Engineer: The target is the intracellular proteinase inhibitor BsuPI domain-containing protein from unclassified Gemmatimonadota: MAIRLPVLLLLAAFMTDTACSHRRRPASLSEPPADVTLQVTNHNFLDVTVFVLYDGQRMRMGLATGSSTQSFTIPGRLVAQSHDIMLLGDPIGSSERVRTQLFTVHPGQRIEWTLETDLRQSSVGVY

The starting antibody Fv, with heavy (HC) and light (LC) chains each numbered sequentially, is: VH: EVQLVESGAEVKKPGSSVKVSCKASGYTFSKYVIHWVRQAPGQGLEWMGGITTNLGKTYYAQKFQGRVTITADESTSTAYMELSSLRSEDTAVYYCARDYVTGNDAFDVWGQGTTVTVSS VL: QSALTQPASVSGSLGQSVTISCTGTSSDIGGWGFVSWYQQHPGKAPNLMIYESNRASGVSNRFSGSKSGNTASLTISGLQAEDEADYYCSSYSDGGQYVFGGGTKLTVL

Predicted complex (target, then binder):
Amino acid sequence: MAIRLPVLLLLAAFMTDTACSHRRRPASLSEPPADVTLQVTNHNFLDVTVFVLYDGQRMRMGLATGSSTQSFTIPGRLVAQSHDIMLLGDPIGSSERVRTQLFTVHPGQRIEWTLETDLRQSSVGVY
Amino acid sequence: EVQLVESGAEVKKPGSSVKVSCKASGYTFSKYVIHWVRQAPGQGLEWMGGITTNLGKTYYAQKFQGRVTITADESTSTAYMELSSLRSEDTAVYYCARDYVTGNDAFDVWGQGTTVTVSS
Amino acid sequence: QSALTQPASVSGSLGQSVTISCTGTSSDIGGWGFVSWYQQHPGKAPNLMIYESNRASGVSNRFSGSKSGNTASLTISGLQAEDEADYYCSSYSDGGQYVFGGGTKLTVL
């Protein structure tokens, strides 16, 4: 069932979910932006603290433990406001940080960041 | 052996455009960013822009926004920089340089430089 | 945005040490900027020497980089004649712009 329910309202947007009828249904005509999944595969032996950099600010995502894969959630509202971000990795026990170039991501996409033993060989993809 | 080889020297008239090529070899082209840096005679280094080849993102120095176009062709491992509306102050050596996609501000391999002379 | 300031020249005698400064803003150096140093001999392309506090492959341990606050420093110890060159710092500033310092000519006396 496609857009199951209109939303009324923007107009058309009257196709919101709850079919049904009284005024409570078309209260909101927009959905919040979908979150972005950040998957970090850490091939390094050091634990890496992961940050998202945006608009001159940073958000600490958490720790990607050595030799593991860890997923983090970037709030969709963050990338809806600013589509261009960088990722920063700060290994515990090393002064050699790793950072991506500025890249574009949209709500609902998935980022795969693979950290290598030589951090300069690391790669990032957006899907 | 990792190399960036640039196209040959150019002599251009004011108001025209120049397109410099940068052929990469010896490494996986899609794992790196290609940057363009110029140097006027007797002057310092000036970043112009770059392209993230696997993500398709281009970025330009504010000074050159609207005049510079950077592209890449993965099938030939070649990046290009085109500068339009040339003026005499655009006379410079134009370098390409690579940086990792997961970069750390390190331009570790440079082309040999392309001299562009703009004169009437 | 030539936001990075370097002295125009420095000099030192053979065997001595010199330090070249590179001063920017918190968004260039003091915050999230990754700072690198390049050496350029006349007529040649620049050559990466230091990225953050790490030496590039093949670079002598006489070269070291550090930063404190909004200033990065390149220190060259045991000066040799071949160290005479131009030196540039760079950073990736806020907003996705790479910037270079104005360059410093090192003269070895």

Analyst: All structures and binding outcomes here are computed predictions, not measurements.

Engineer: The first step pairs HC Asp99Tyr in CDR-H3 with LC Tyr51His in the framework. The aspartate hydrogen-bonds to target Gln101, and the tyrosine rests against target Arg120. Does predicted binding go down?

Analyst: Yes, it goes down, so the start remains our reference, the design to beat. No reliable pose emerges, and either mutation could be responsible.

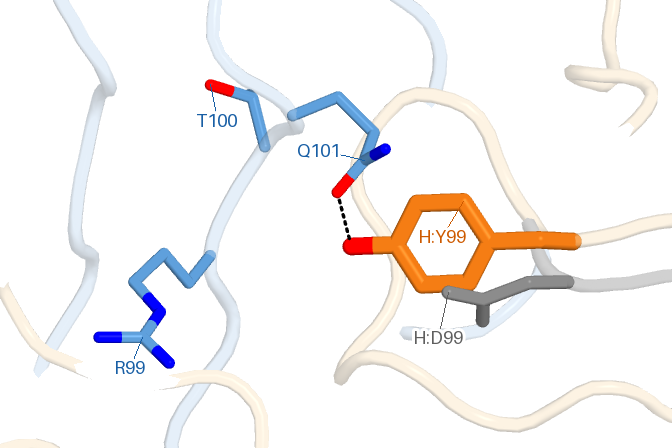
HC Asp99Tyr, with the old side chain gray, the new one orange, and target Arg99, Thr100 and Gln101 blue. These views use one predicted model apiece and draw its polar contacts as dashes; the text follows the consensus of the predictions, so the two can differ.

Engineer: HC Lys31 in CDR-H1 only grazes target Gln121. What would you anticipate from Lys31His?

Analyst: Essentially no change in predicted binding, so the reference stays. Histidine finds no lasting contact, suggesting that this position contributes little.

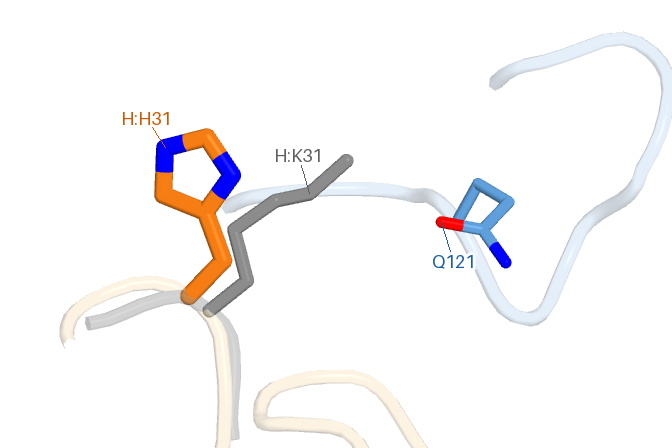
HC Lys31His beside target Gln121.

Engineer: HC Thr102 in CDR-H3 nestles against target Val98, Thr100 and Ser122, hydrogen-bonding to that serine's backbone. Is Thr102Ile a worse binder than the reference?

Analyst: Yes, it is predicted to bind worse. Its placement is uncertain, but isoleucine probably suffers from being bulkier and lacking the hydroxyl.

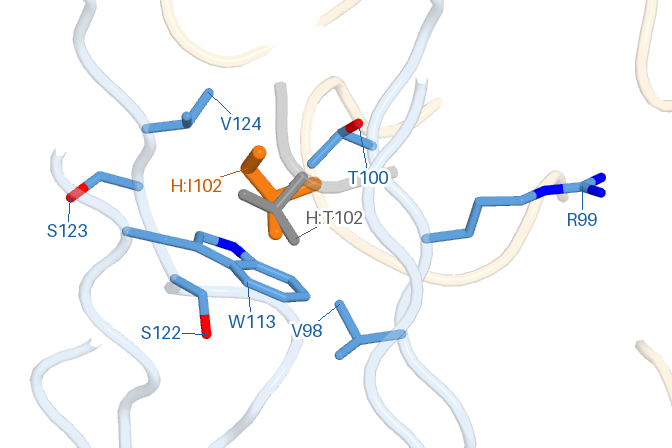
HC Thr102Ile among target Val98, Thr100, Trp113 and Ser122.

Engineer: Back at HC Asp99, with its hydrogen bond to target Gln101, does Asp99Asn make the binder less sticky?

Analyst: No, it is predicted to be stickier, and becomes the reference. Asparagine only brushes target Gln101, but HC Asp105 now hydrogen-bonds to that glutamine, HC Asn104 meets target Arg120, and LC Trp32 meets target Phe51. Removing the charge while keeping the size may let the loop settle better.

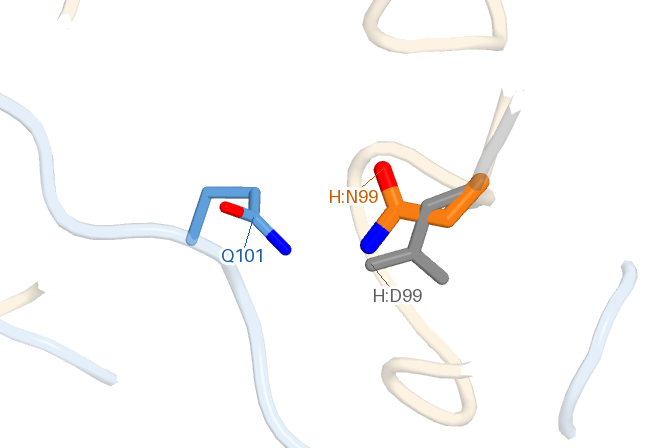
HC Asp99Asn beside target Gln101.

Engineer: Next come HC Lys31Glu and HC Thr102Ser. The lysine skims target Gln121, while the threonine now touches target Thr100, Ser122 and Ser123 and hydrogen-bonds to target Trp113. Does binding drop?

Analyst: Yes, predicted binding drops sharply, leaving no dependable pose. Serine keeps the hydroxyl, so threonine's methyl may matter too, but the new glutamate could also be the cause.

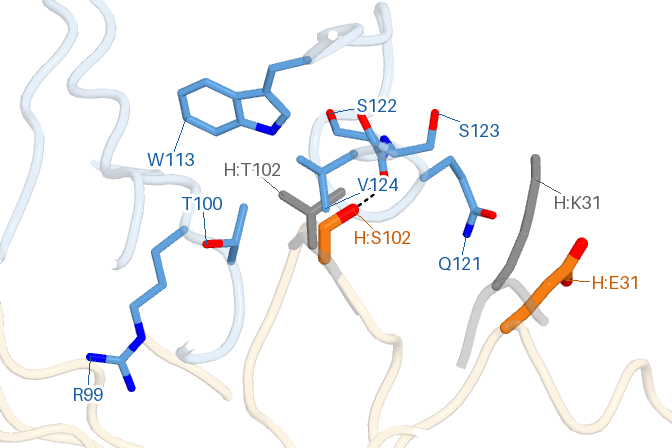
HC Thr102Ser and Lys31Glu with target Thr100, Trp113, Gln121 and Ser122.

Engineer: LC Tyr51 lies against target Arg120 and hydrogen-bonds to it, while LC Ser93 in CDR-L3 hardly reaches target Met86 and Arg99. What do you expect from Tyr51Lys with Ser93Arg?

Analyst: A large predicted decline. The contacts are unresolved, but both mutations add positive charge near target arginines, so repulsion is plausible.

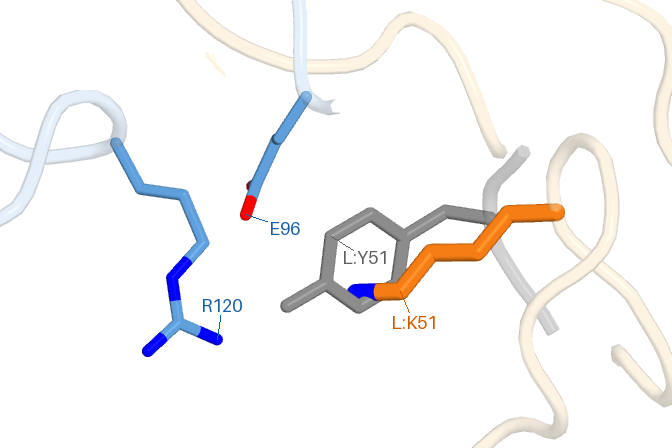
LC Tyr51Lys with target Glu96 and Arg120.

Engineer: HC Tyr100 in CDR-H3 leans on target Arg120 and Gln121, hydrogen-bonding to the latter. Does Tyr100Ser bind worse than the reference?

Analyst: Yes, far worse in the prediction, with no trustworthy arrangement. Serine is probably too short to reach that target loop.

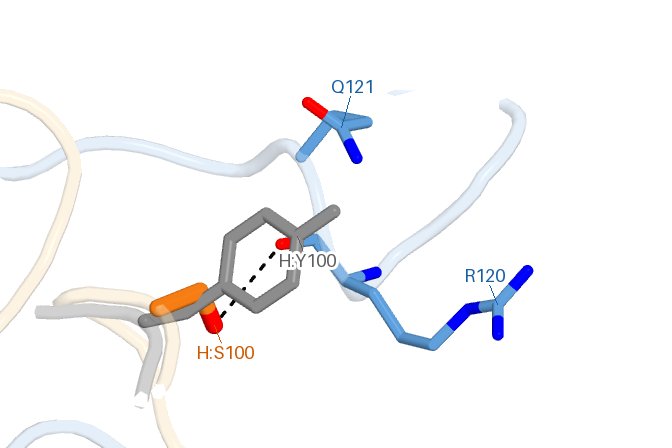
HC Tyr100Ser beside target Arg120 and Gln121.

Engineer: Suppose HC Tyr100Ser comes with LC Tyr51Leu, replacing two tyrosines that touch target Arg120. Is that variant less sticky?

Analyst: Yes, it is predicted to be much less sticky, and cannot be placed reliably. The serine alone already costs a lot, so the leucine's effect is unclear.

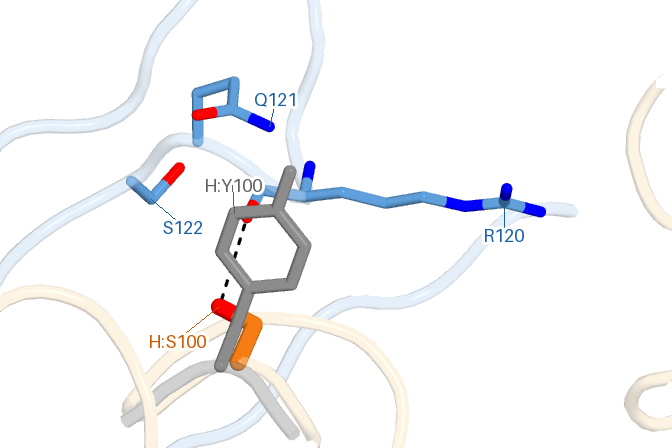
HC Tyr100Ser with target Arg120, Gln121 and Ser122.

Engineer: The backbone of HC Val101 in CDR-H3 hydrogen-bonds to the backbone of target Gln101. Does binding fall after Val101Pro?

Analyst: Yes, predicted binding falls steeply, without a settled pose. Proline lacks an amide hydrogen and restricts the backbone, which likely disrupts that pairing.

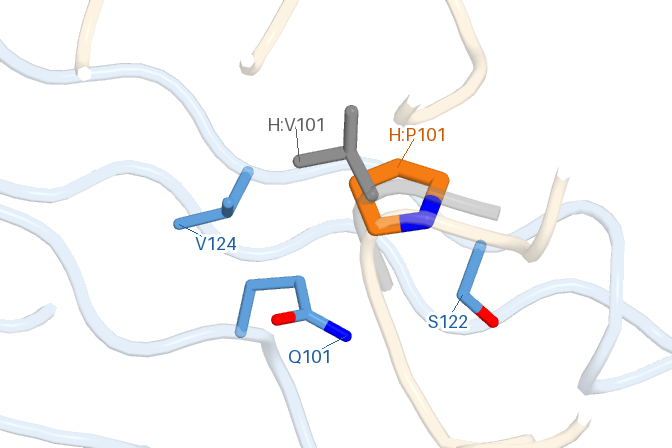
HC Val101Pro with target Gln101, Ser122 and Val124.

Engineer: LC Gly33 in CDR-L1 makes a backbone hydrogen bond to target Arg97, and LC Gly96 in CDR-L3 grazes target Met86 and Leu102. What would you anticipate from Gly33Gln with Gly96Asn?

Analyst: A large predicted improvement, and both join the reference. The asparagine sits against target Leu102, while the glutamine only brushes target Arg97. CDR-H3 contacts shift too: HC Asn99 and the HC Tyr100 backbone gain hydrogen bonds to target Gln101, that tyrosine leaves target Gln121, and HC Thr102 trades target Thr100 for Val98. Replacing glycines may steady the loops and fill space, though neither mutation can be credited alone.

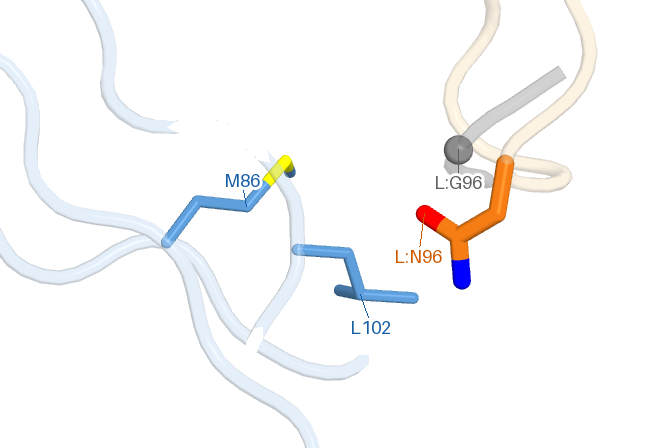
LC Gly96Asn beside target Met86 and Leu102.

Engineer: HC Tyr100 now has that backbone bond and its contact with target Arg120. Is Tyr100Arg a worse binder than the reference?

Analyst: No, it is predicted to bind better, and becomes the reference. Arginine lies along target Arg120 and Gln121, hydrogen-bonding to their backbones, the Gln121 side chain and the target Ser122 backbone. Elsewhere, HC Asn54 and Thr102 gain hydrogen bonds, while HC Lys31 and Asn99 lose theirs. Like tyrosine and unlike serine, arginine has reach, and its donors probably suit the loop's carbonyls despite the nearby positive charge.

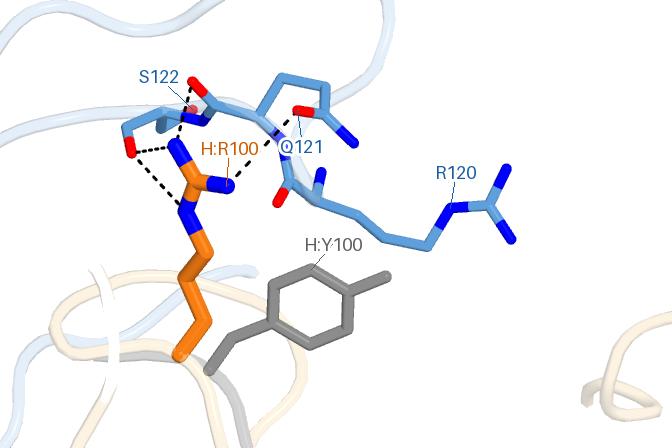
HC Tyr100Arg with target Arg120, Gln121 and Ser122.

Engineer: HC Lys57 in CDR-H2 forms a salt bridge with target Asp84 and a hydrogen bond to target Thr104. LC Trp32 in CDR-L1 covers target Leu53, Met86 and Arg99, and its backbone bonds to target Arg97. With Lys57Leu and Trp32Val, is the binder less sticky?

Analyst: Yes, far less sticky by prediction, with no clear binding geometry. The lost charge pair, the lost aromatic surface or both could explain it.

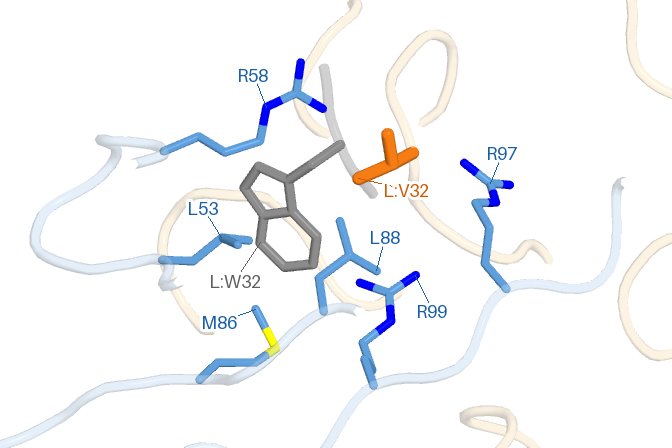
LC Trp32Val among target Leu53, Met86, Arg97 and Arg99.

Engineer: Nearby, LC Phe34 presses against target Leu88, Arg97, Val98 and Arg99. If LC Trp32Asp and Phe34Glu replace both rings, does binding go down?

Analyst: Yes, predicted binding goes down a long way. The aspartate forms salt bridges with target Arg58 and Arg97, but the glutamate scarcely reaches target Arg99, and HC Lys57, HC Asn104 and LC Gln33 lose contacts. Complementary charge apparently cannot replace aromatic coverage of this partly hydrophobic patch.

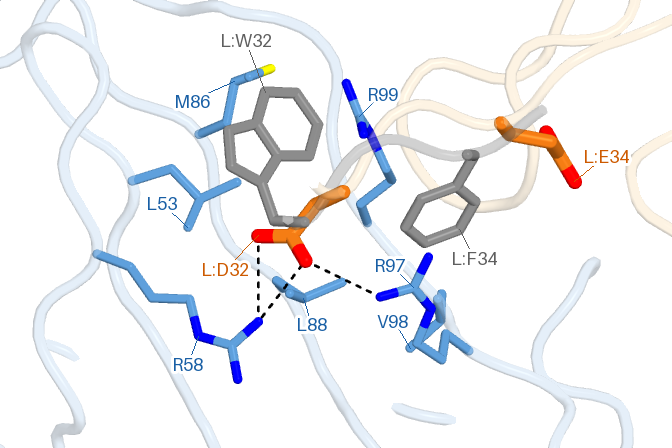
LC Trp32Asp and Phe34Glu with target Arg58, Leu88, Arg97 and Arg99.

Engineer: What do you expect from LC Trp32Leu alone, replacing the ring over target Leu53, Met86 and Arg99?

Analyst: A decline in predicted binding. Leucine keeps the backbone bond to target Arg97 but touches target Arg58 and Leu88 instead. LC Tyr51 gains contact with target Arg120, while HC Arg100, Thr102 and Asn104 lose contacts. Hydrophobicity seems insufficient without tryptophan's broad face.

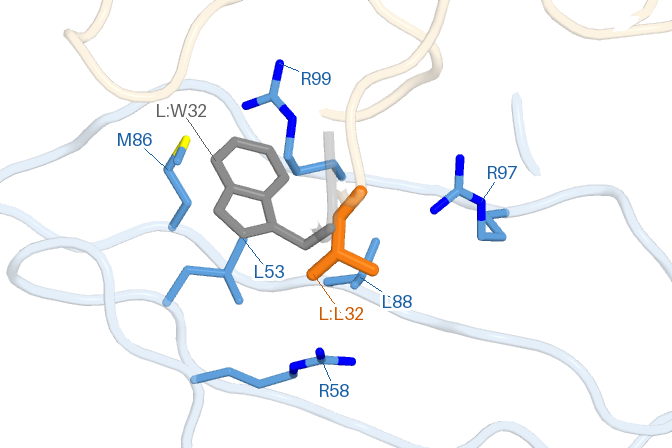
LC Trp32Leu among target Leu53, Arg58, Met86 and Leu88.

Engineer: LC Phe34 covers the patch around target Leu88 and Arg97, and LC Asn96 touches target Leu102. Does Phe34Lys with Asn96Trp bind worse than the reference?

Analyst: Yes, it is predicted to bind far worse, and no convincing pose results. Lysine may be repelled by the target arginines, or tryptophan may be too large.

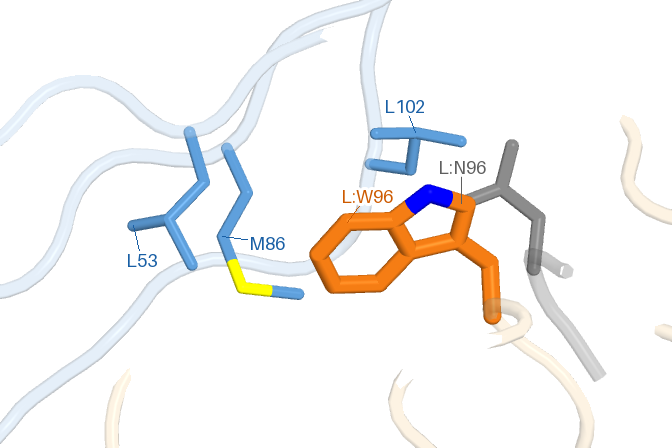
LC Asn96Trp with target Leu53, Met86 and Leu102.

Engineer: Which design comes out best overall?

Analyst: The one carrying HC Asp99Asn, HC Tyr100Arg, LC Gly33Gln and LC Gly96Asn. It has a confidently modelled interface and is predicted to bind far better than the start: VH: EVQLVESGAEVKKPGSSVKVSCKASGYTFSKYVIHWVRQAPGQGLEWMGGITTNLGKTYYAQKFQGRVTITADESTSTAYMELSSLRSEDTAVYYCARNRVTGNDAFDVWGQGTTVTVSS VL: QSALTQPASVSGSLGQSVTISCTGTSSDIGGWQFVSWYQQHPGKAPNLMIYESNRASGVSNRFSGSKSGNTASLTISGLQAEDEADYYCSSYSDGNQYVFGGGTKLTVL

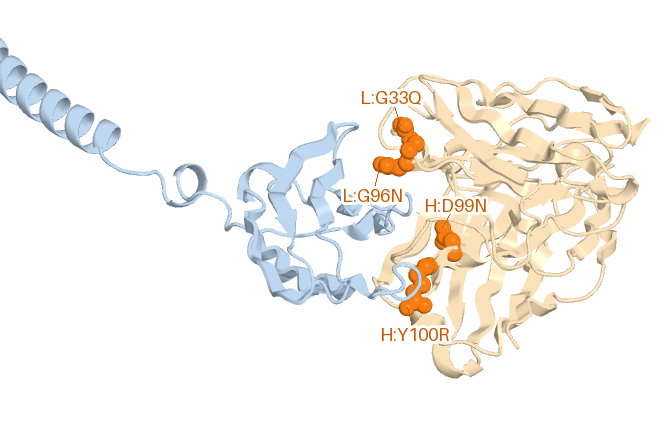
The final complex, with the target pale blue, the binder pale orange and the mutated side chains as orange spheres.

Engineer: What does this target want from a binder?

Analyst: The predictions favor a CDR-H3 whose backbone, at HC Val101 and Gly103, pairs with target Gln101 and Arg99. Around it they favor neutral asparagine at HC 99, a long hydrogen-bond donor at HC 100 and threonine at HC 102. On the light chain, they favor aromatics at 32 and 34 over the target's leucines and arginines, plus Gln33 and Asn96 together. The best model also keeps salt bridges from HC Lys57, HC Asp105 and LC Glu52 to target Asp84, Arg99 and Arg97 respectively, though none is tested alone.

They argue against a short side chain at HC 100, proline at HC 101, isoleucine at HC 102 and shrinking LC Trp32. Paired mutations also caution against swapping the CDR-L1 aromatics for charged residues, or adding positive charge at LC 51 and 93.